A minibinder against the Aspergillus glycine cleavage system H protein

The site on the Aspergillus glycine cleavage system H protein posed a problem of mixed chemistry. Hydrophobic side chains on its strands and loops lay beside acidic ones, so a binder had to cover greasy surface without stranding a charge away from water. Structures and outcomes alike were computed, and no gain, loss or preservation of binding was measured.

Target sequence: MAAVARCVPRFASRILSPKLPIARMSPAMGFPRGSIRSFSQSAFLQAKKYTESHEWVELADNGKTAKVGITAYAAQSLGDVIFVELPEAGLEVAAGEPVGAVESVKSASDVLSPVSGTVVKGNTLLDDKAKAINESPEGDAWIAEIEVSDPAELDGLLDPETYNEQNHE

Starting 65-residue binder: QKERIKIMRALIKLIKLFHWLKYYLLEAIDKGDDDTYKYILHFAQIVRKKIKKLKKLIKKMIKNQ

Predicted starting complex, target first:
């Protein structure tokens, strides 16, 4: 009698309560365990950064240069692109200064540099095919490559998650 | 000097043409005339490139004055 009652309380309080949530968490979480080790987390550390004026910047593997373009949201807002004003090599810009411009049927918009630096080159694909801005704005249609003078400026920019939340559509 | 004036006049004409081409692009959109839209868009892109080239040439001529 007493021995059974003493064992039962210790057994019930000790072995299962902390561990049962673990079993329920595994199948119901909807997170594949492979996703935790996915390159999504690594890509986040090297992912594009964004501005509130709808530019993106992506630091190259060399850690010294970065490509700049406009977001897909900005490209959609502009509509069909007629012309891209590319910067000349050697142009020095401060963060927030124009590094190029995109002109569409409906409007024109300056491209403001997310970072301070010196222009290495503009993307000459856009001289031949301005519509690439509409087709691949955050990929092939980068506008300028900049040698970054102050890498700390990247820390003040929006990550992809924050940018998408502000422009959720 | 006469060359600069000729180039400035050509630039003004191209800017006016570009304005008309953008107007016709908007009209083609309103009418849903895709064939006309594509045609004029390509031409507008050519005209806009010429405008940039002439502006650059005028800037160079002013520096060499």

The binder presented helix 1, bearing F18, K22, L25 and L26, and helix 2, bearing Y37, Q45, R48, K49 and K52. They faced the target's strand residues I82, F83, E85 and E103 and its loop residues D80, V81 and V105. Each variant was built on and compared with the working design, the best so far, which was initially the starting binder.

1. Y37M/A44S changed helix 2, where Y37 had hydrogen-bonded to target D80 and rested against D80 and V105, and A44 had grazed target I82. The variant was predicted to bind far less tightly than the working design and was dropped. No reliable pose emerged. Methionine lacks the hydroxyl that reached D80, a plausible cost, although the serine could also have contributed.

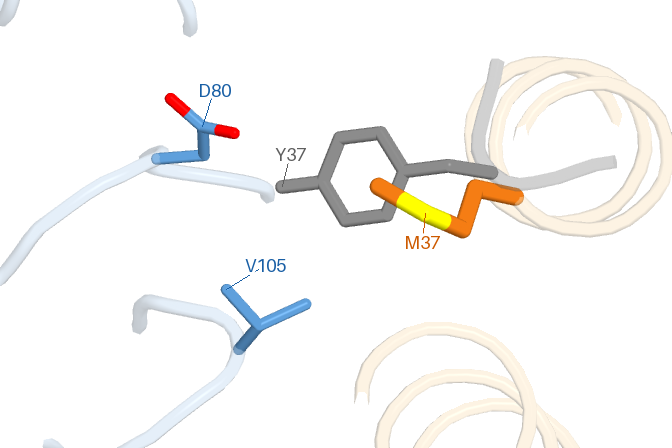
Y37M is shown near target D80 and V105, with the old side chain gray, the new one orange and target residues blue. Each close-up shows one of several predicted models, with close polar atoms joined by dashes; the discussion ignores those that don't recur across predictions.

2. Y37D replaced the same tyrosine, the partner of target D80 and V105, on its own. Against the working design it was computed to be far worse, and Y37 stayed. The binder could not be placed with confidence. Aspartate probably failed both by removing the ring and its hydrogen bond and by bringing a negative charge toward D80.

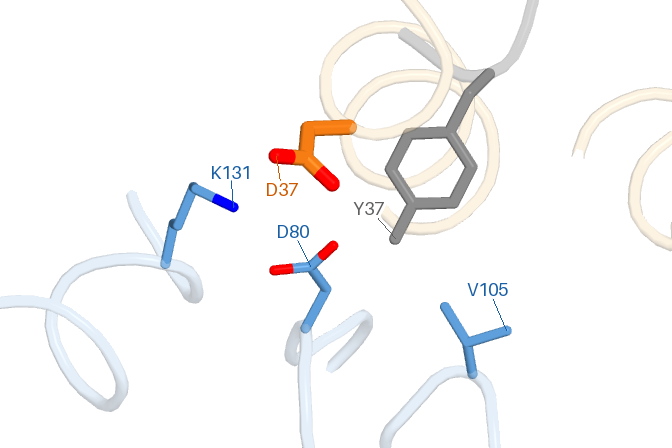
Y37D is laid onto the earlier design's pose, near target D80, V105 and K131.

3. L25Y enlarged a helix 1 leucine that had packed against target V105. The prediction was a worse binder, so L25 remained. The new tyrosine kept V105 and gained packing and a hydrogen bond with target D80, but binder Y37 lost its contact with D80, and binder K22 lost its salt bridge to target E103. Y25 seemed to have displaced an existing partner, a cost that fresh packing by binder K22 and R48 did not repay.

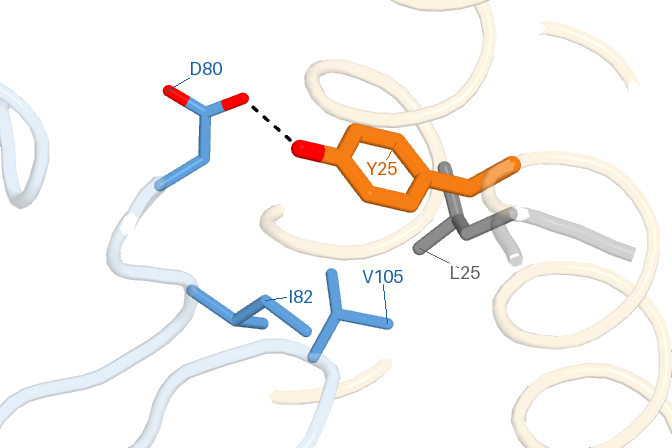
L25Y is shown with target D80, I82 and V105.

4. Q45L replaced a helix 2 glutamine that had hydrogen-bonded to the backbone of target V81 and leaned on I82. The modelled hold on the target became far looser, and the replacement was discarded. The complex had no dependable pose. Branched, nonpolar leucine may have been a poor neighbour for exposed backbone, whose polar groups need either a partner or water.

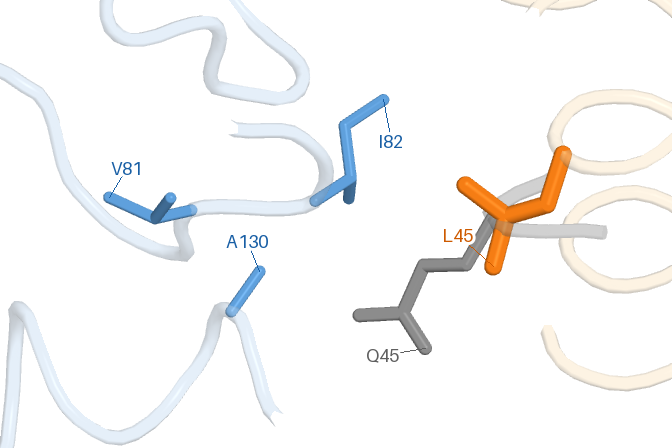
Q45L is shown with target V81, I82 and A130.

5. F18L/R48K altered both helices. F18 had packed against target I82 and E103, while R48 had lain on target F83 and formed salt bridges with E85 and E103. This variant was expected to bind far less tightly than the working design and was set aside. Its placement was uncertain. Keeping a hydrophobic residue and a positive charge had not sufficed, but neither replacement could be singled out.

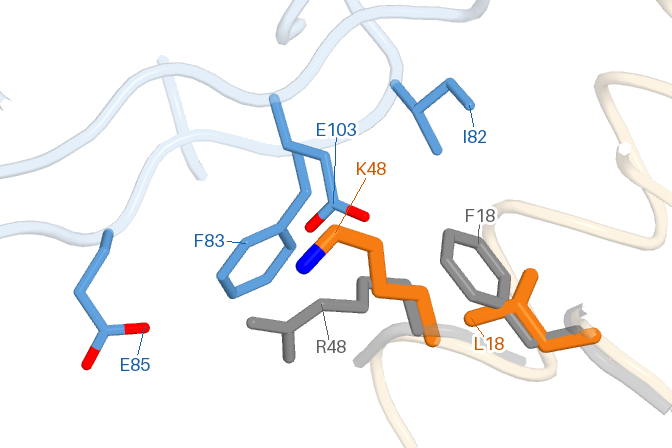
R48K and F18L are laid onto the earlier design's pose, near target I82, F83, E85 and E103.

6. L25F/R48H put rings in place of the leucine on target V105 and the arginine spanning target F83, E85 and E103. The computed comparison came out far worse, leaving the working design unchanged. There was no trustworthy pose to inspect. A ring at binder position 25 may again have crowded its neighbours, although the histidine's share was unknown.

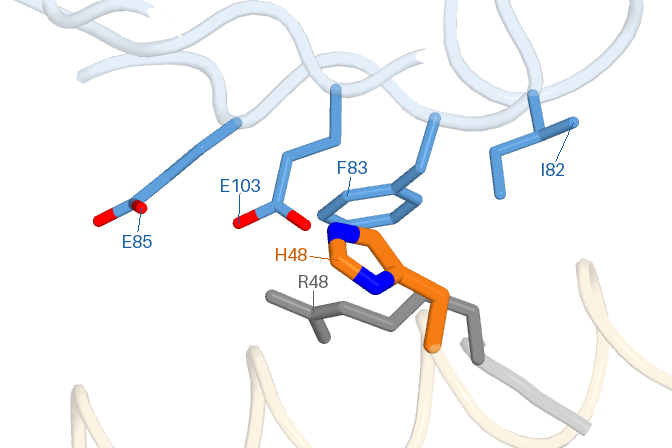
R48H is shown with target I82, F83, E85 and E103.

7. K22R/R48F changed both binder residues that had formed salt bridges with target E103. K22 had also touched target I82, and R48 target F83 and E85. The result was a worse predicted binder, which was not kept. No pose was convincing. Both new side chains had broad, flat ends that may have fitted poorly, but their effects could not be separated.

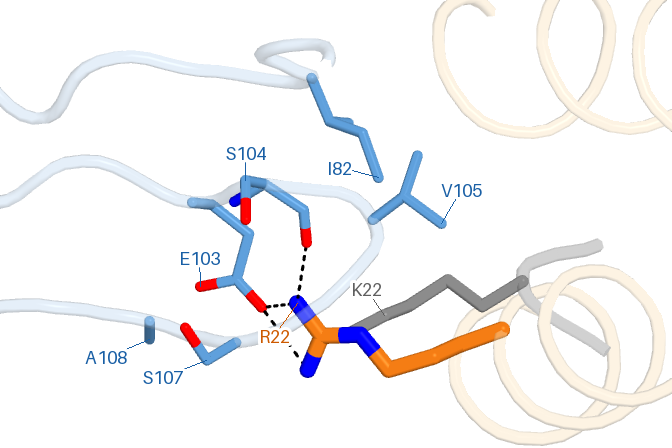
K22R is shown with target I82, E103, S104, V105, S107 and A108.

8. L41F replaced a helix 2 leucine that had only brushed target V81, I82 and V105. The predicted hold became tighter, and this variant became the working design. F41 packed against all of those residues and reached target D80 and K131. Binder Y37 stopped packing on D80, though its hydrogen bond survived, and binder Q45 lost its bond to the target V81 backbone. The ring apparently filled underused space well enough to outweigh those losses.

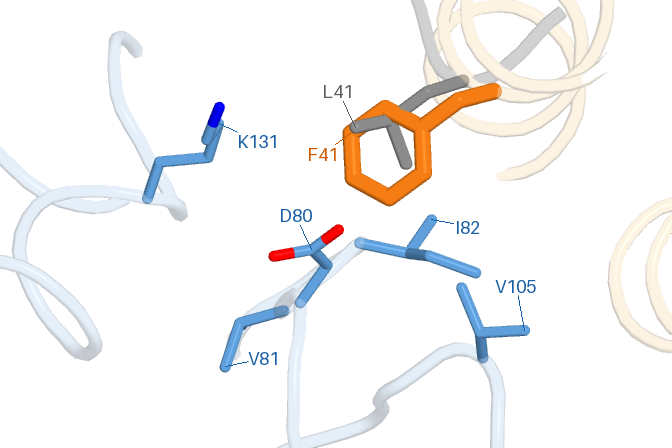
L41F is shown with target D80, V81, I82, V105 and K131.

9. F41M/A44E replaced the new ring, which had covered target D80, V81, I82, V105 and K131, and the alanine at the edge of target I82. The variant was predicted to bind far less tightly than the working design and went no further. It found no reliable pose. Flexible methionine may have filled the space poorly, and glutamate may have been unwelcome beside a hydrophobic residue on an acidic surface.

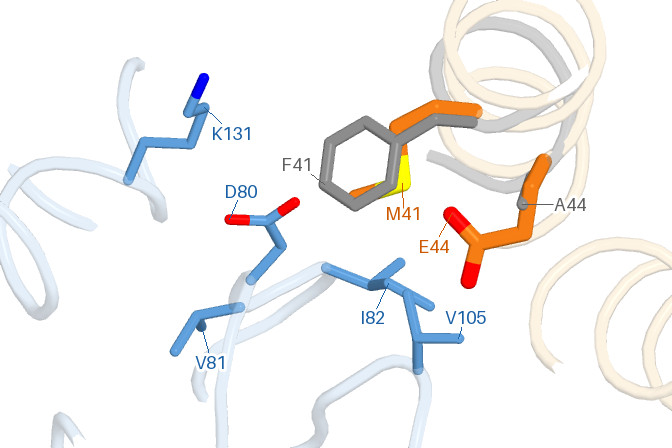
F41M and A44E are laid onto the earlier design's pose, near target D80, V81, I82, V105 and K131.

10. F18L/K63A shrank the ring against target I82 and E103 and removed a helix 2 lysine with no steady target contact. Relative to the working design, predicted binding was far worse, and neither replacement was kept. L18 only grazed target E103. Binder R48 lost its salt bridge to target E85 and binder K49 left target F83, while binder K22 and R48 picked up target S104 and I82, respectively. Thinner packing at position 18 was a possible cause in this setting, though K63A was not tested alone.

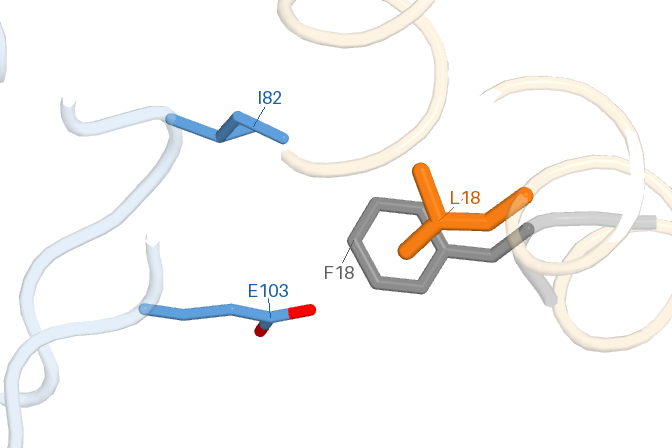
F18L is shown with target I82 and E103.

11. R4L replaced a helix 1 arginine that had made no lasting contact with the target. No appreciable change in binding was predicted, and the working design stood. Leucine also stayed clear of the target, which probably explained the indifference, although binder Y37 regained its packing on target D80.

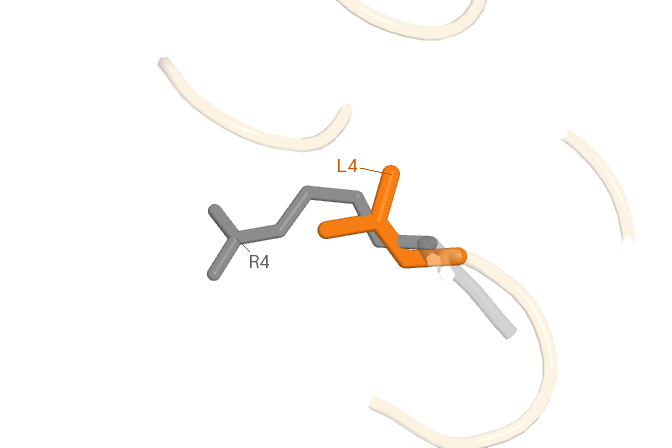
R4L is shown, with no target residue close enough to be drawn.

12. Y37H/A44D changed the tyrosine that had bonded to target D80 and touched V105, along with the alanine near target I82. The computed hold was far looser, and the pair was rejected. The pose was unresolved. Histidine can donate a hydrogen bond but may have been too short to reach D80, while aspartate added charge near I82. Either could have been responsible.

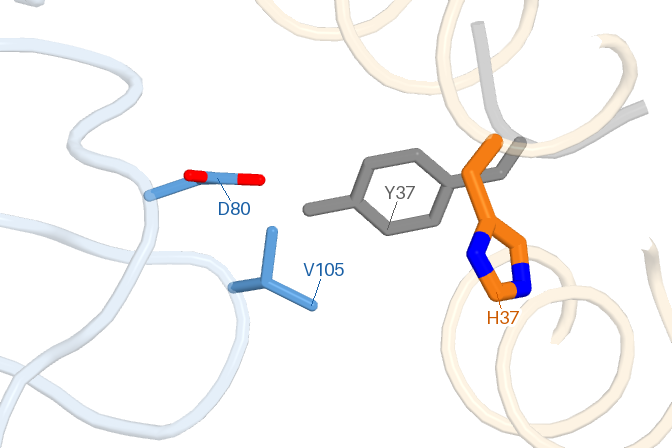
Y37H is laid onto the earlier design's pose, near target D80 and V105.

13. K2M replaced a lysine at the start of helix 1 that had no steady partner on the target. The variant was expected to bind about as well as the working design, which was retained. Methionine made no steady contact either, consistent with a position outside the interface.

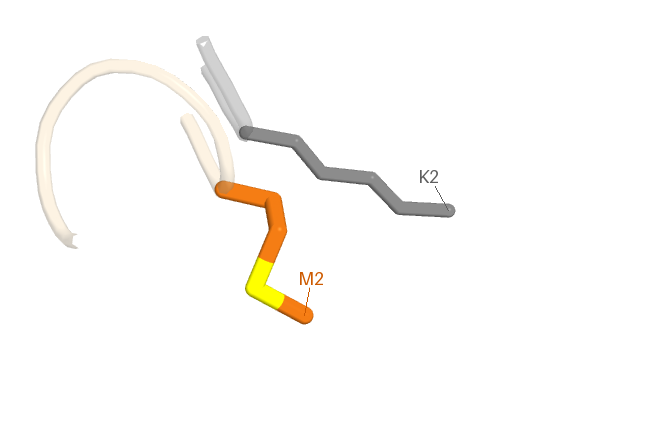
K2M is shown, with no target residue near enough to appear.

14. L26W/F41L enlarged a helix 1 leucine on target V105 and restored leucine in place of the ring spanning target D80, V81, I82, V105 and K131. In the calculation it fared worse than the working design and was dropped. W26 packed on target K106 instead of V105, and L41 packed only on target D80. Binder Q45 recovered its backbone bond, and binder Y37 and R48 gained packing. Poorer coverage of V105 and its neighbours probably outweighed these gains, in keeping with variant 8.

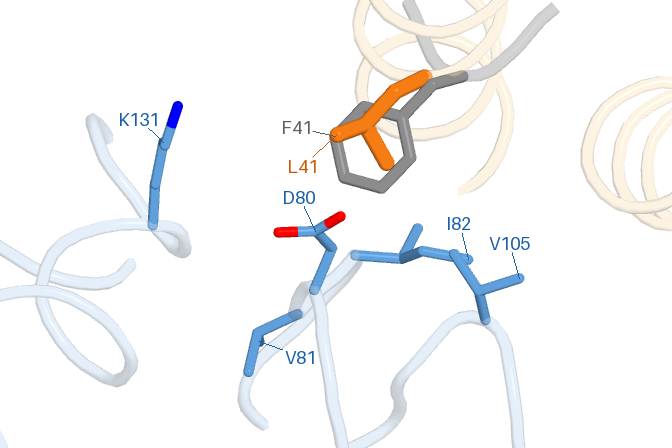
F41L is shown with target D80, V81, I82, V105 and K131.

15. F41I/Q45K replaced the same broadly packed ring and the glutamine resting on target I82. The prediction was a far worse binder, so both original residues stayed. No credible pose was found. Isoleucine may have lacked the ring's reach, and lysine may have been repelled by target K131, but the pair did not distinguish these possibilities.

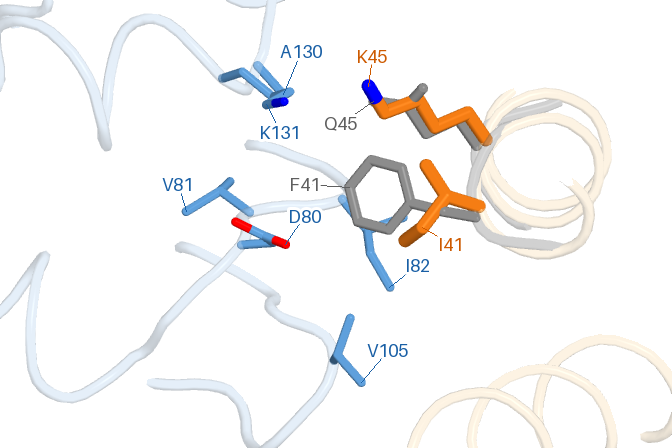
F41I and Q45K are laid onto the earlier design's pose, near target D80, V81, I82, V105, A130 and K131.

16. K2M/R48G combined the replacement away from the interface with removal of the arginine that had packed on target F83 and paired with E85 and E103. The modelled hold tightened, and both replacements entered the working design. The pose shifted, with G48 scarcely touching target F83 and binder K49 leaving it. Binder F18 gained F83, binder A44 settled onto target I82, and binder K22 hydrogen-bonded to the backbone of target S104. Since K2M alone had been neutral, R48G was the likely cause. Glycine usually destabilizes a helix, but here it may have allowed a closer fit that lysine, histidine and phenylalanine would not.

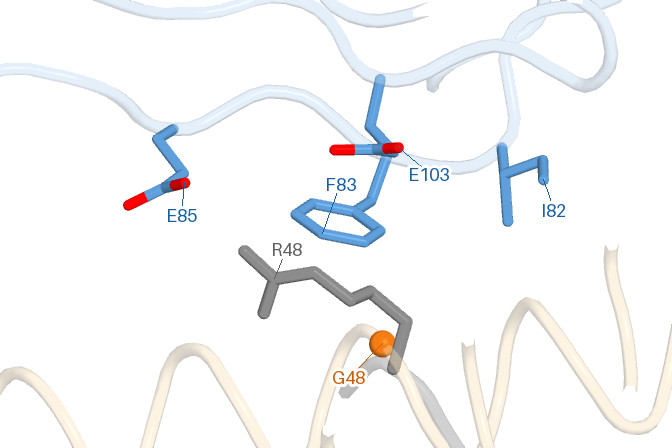
R48G is shown with target I82, F83, E85 and E103.

17. A44F enlarged the alanine that had come to rest on target I82. The variant was predicted to bind far less tightly than the working design, and A44 was kept. The model gave no secure placement. The helix probably lay too close to the target there to admit a ring.

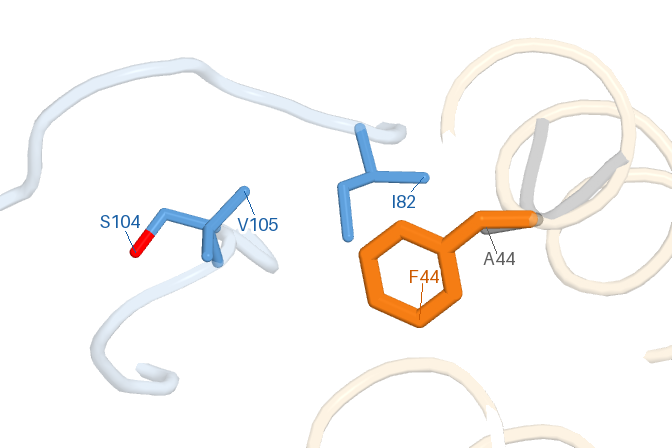
A44F is laid onto the earlier design's pose, near target I82, S104 and V105.

18. F41N put a small amide in place of the ring, which in the shifted pose had packed against target D80, I82 and V105. Compared with the working design it was computed to be far worse, and F41 remained. The binder had no well-defined pose. Asparagine presumably left the hydrophobic patch poorly covered and offered it polar atoms.

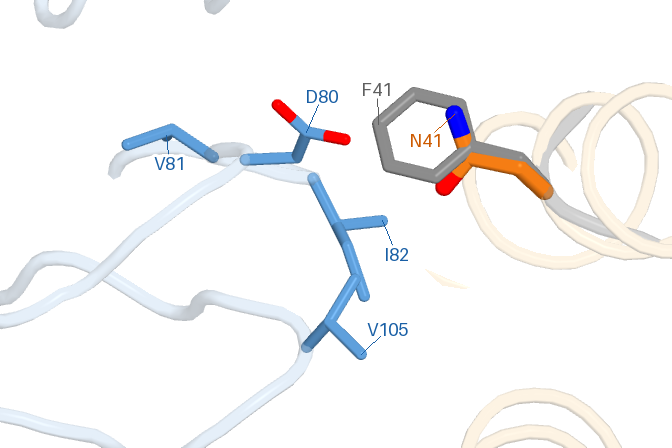
F41N is laid onto the earlier design's pose, near target D80, V81, I82 and V105.

19. F18L/K52L changed both helices. F18 had touched target I82, F83 and E103, while K52 had packed on target F83 and E85, bonded to the V84 backbone and formed a salt bridge with D127. The prediction was a better binder, and it became the working design. L18 retained target F83 and E103, and L52 retained F83 and E85 without the polar bonds. Binder K22 gained packing on target I82, and binder K59 formed a salt bridge with target E85. The leucines may have made a snugger hydrophobic surround for F83. F18L had been in losing variants while R48 was present, so its effect may have depended on the shifted pose or on K52L, and neither replacement could be credited alone.

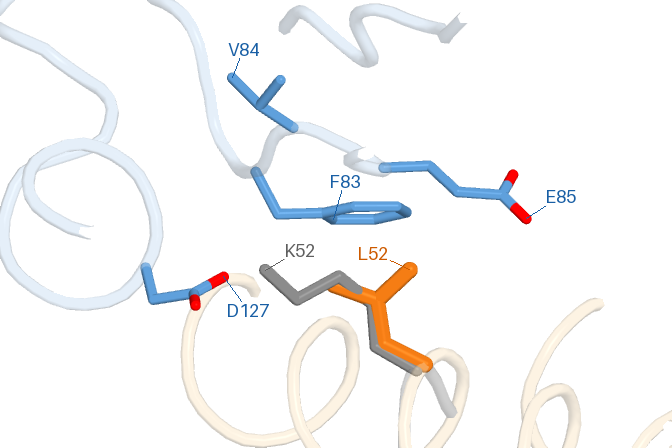
K52L is shown with target F83, V84, E85 and D127.

The best design overall was variant 19, carrying K2M/F18L/L41F/R48G/K52L. It was predicted to bind far better than the starting binder, and its interface was modelled with confidence.

Final sequence: QMERIKIMRALIKLIKLLHWLKYYLLEAIDKGDDDTYKYIFHFAQIVGKKILKLKKLIKKMIKNQ

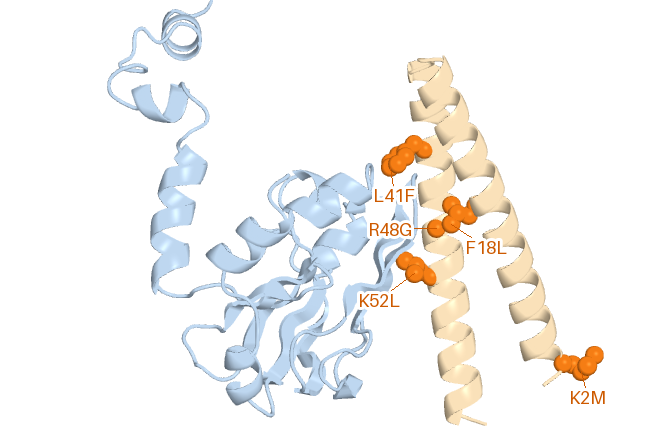
The whole final complex is shown with the target pale blue, the binder pale orange and side chains that differ from the start as orange spheres.

For this target, the predictions favored close hydrophobic coverage of I82, F83 and V105, with polar partners for the surrounding acids. On the binder, that meant phenylalanine at 41 across target D80, V81, I82 and V105, leucines at 25 and 26 on V105, and, in the shifted pose, leucines at 18 and 52 on F83. Small residues were favored on the inner face of helix 2, with alanine at 44 and glycine at 48, alongside glutamine at 45 on target I82. Binder Y37 supplied the hydrogen bond to target D80, binder K22 engaged target E103 and the S104 backbone, and binder K55 and K59 paired with target E85. Binder positions 2 and 4 mattered little in the replacements tried.

The predictions argued against aspartate at binder position 37, rings at 25 or 44, leucine at 45 and smaller or polar residues at 41. Acids at 44 and tryptophan at 26 were also suspect, though they were seen only in pairs. Overall fit appeared to matter more than any particular polar bond, since every predicted improvement gave up a hydrogen bond or salt bridge.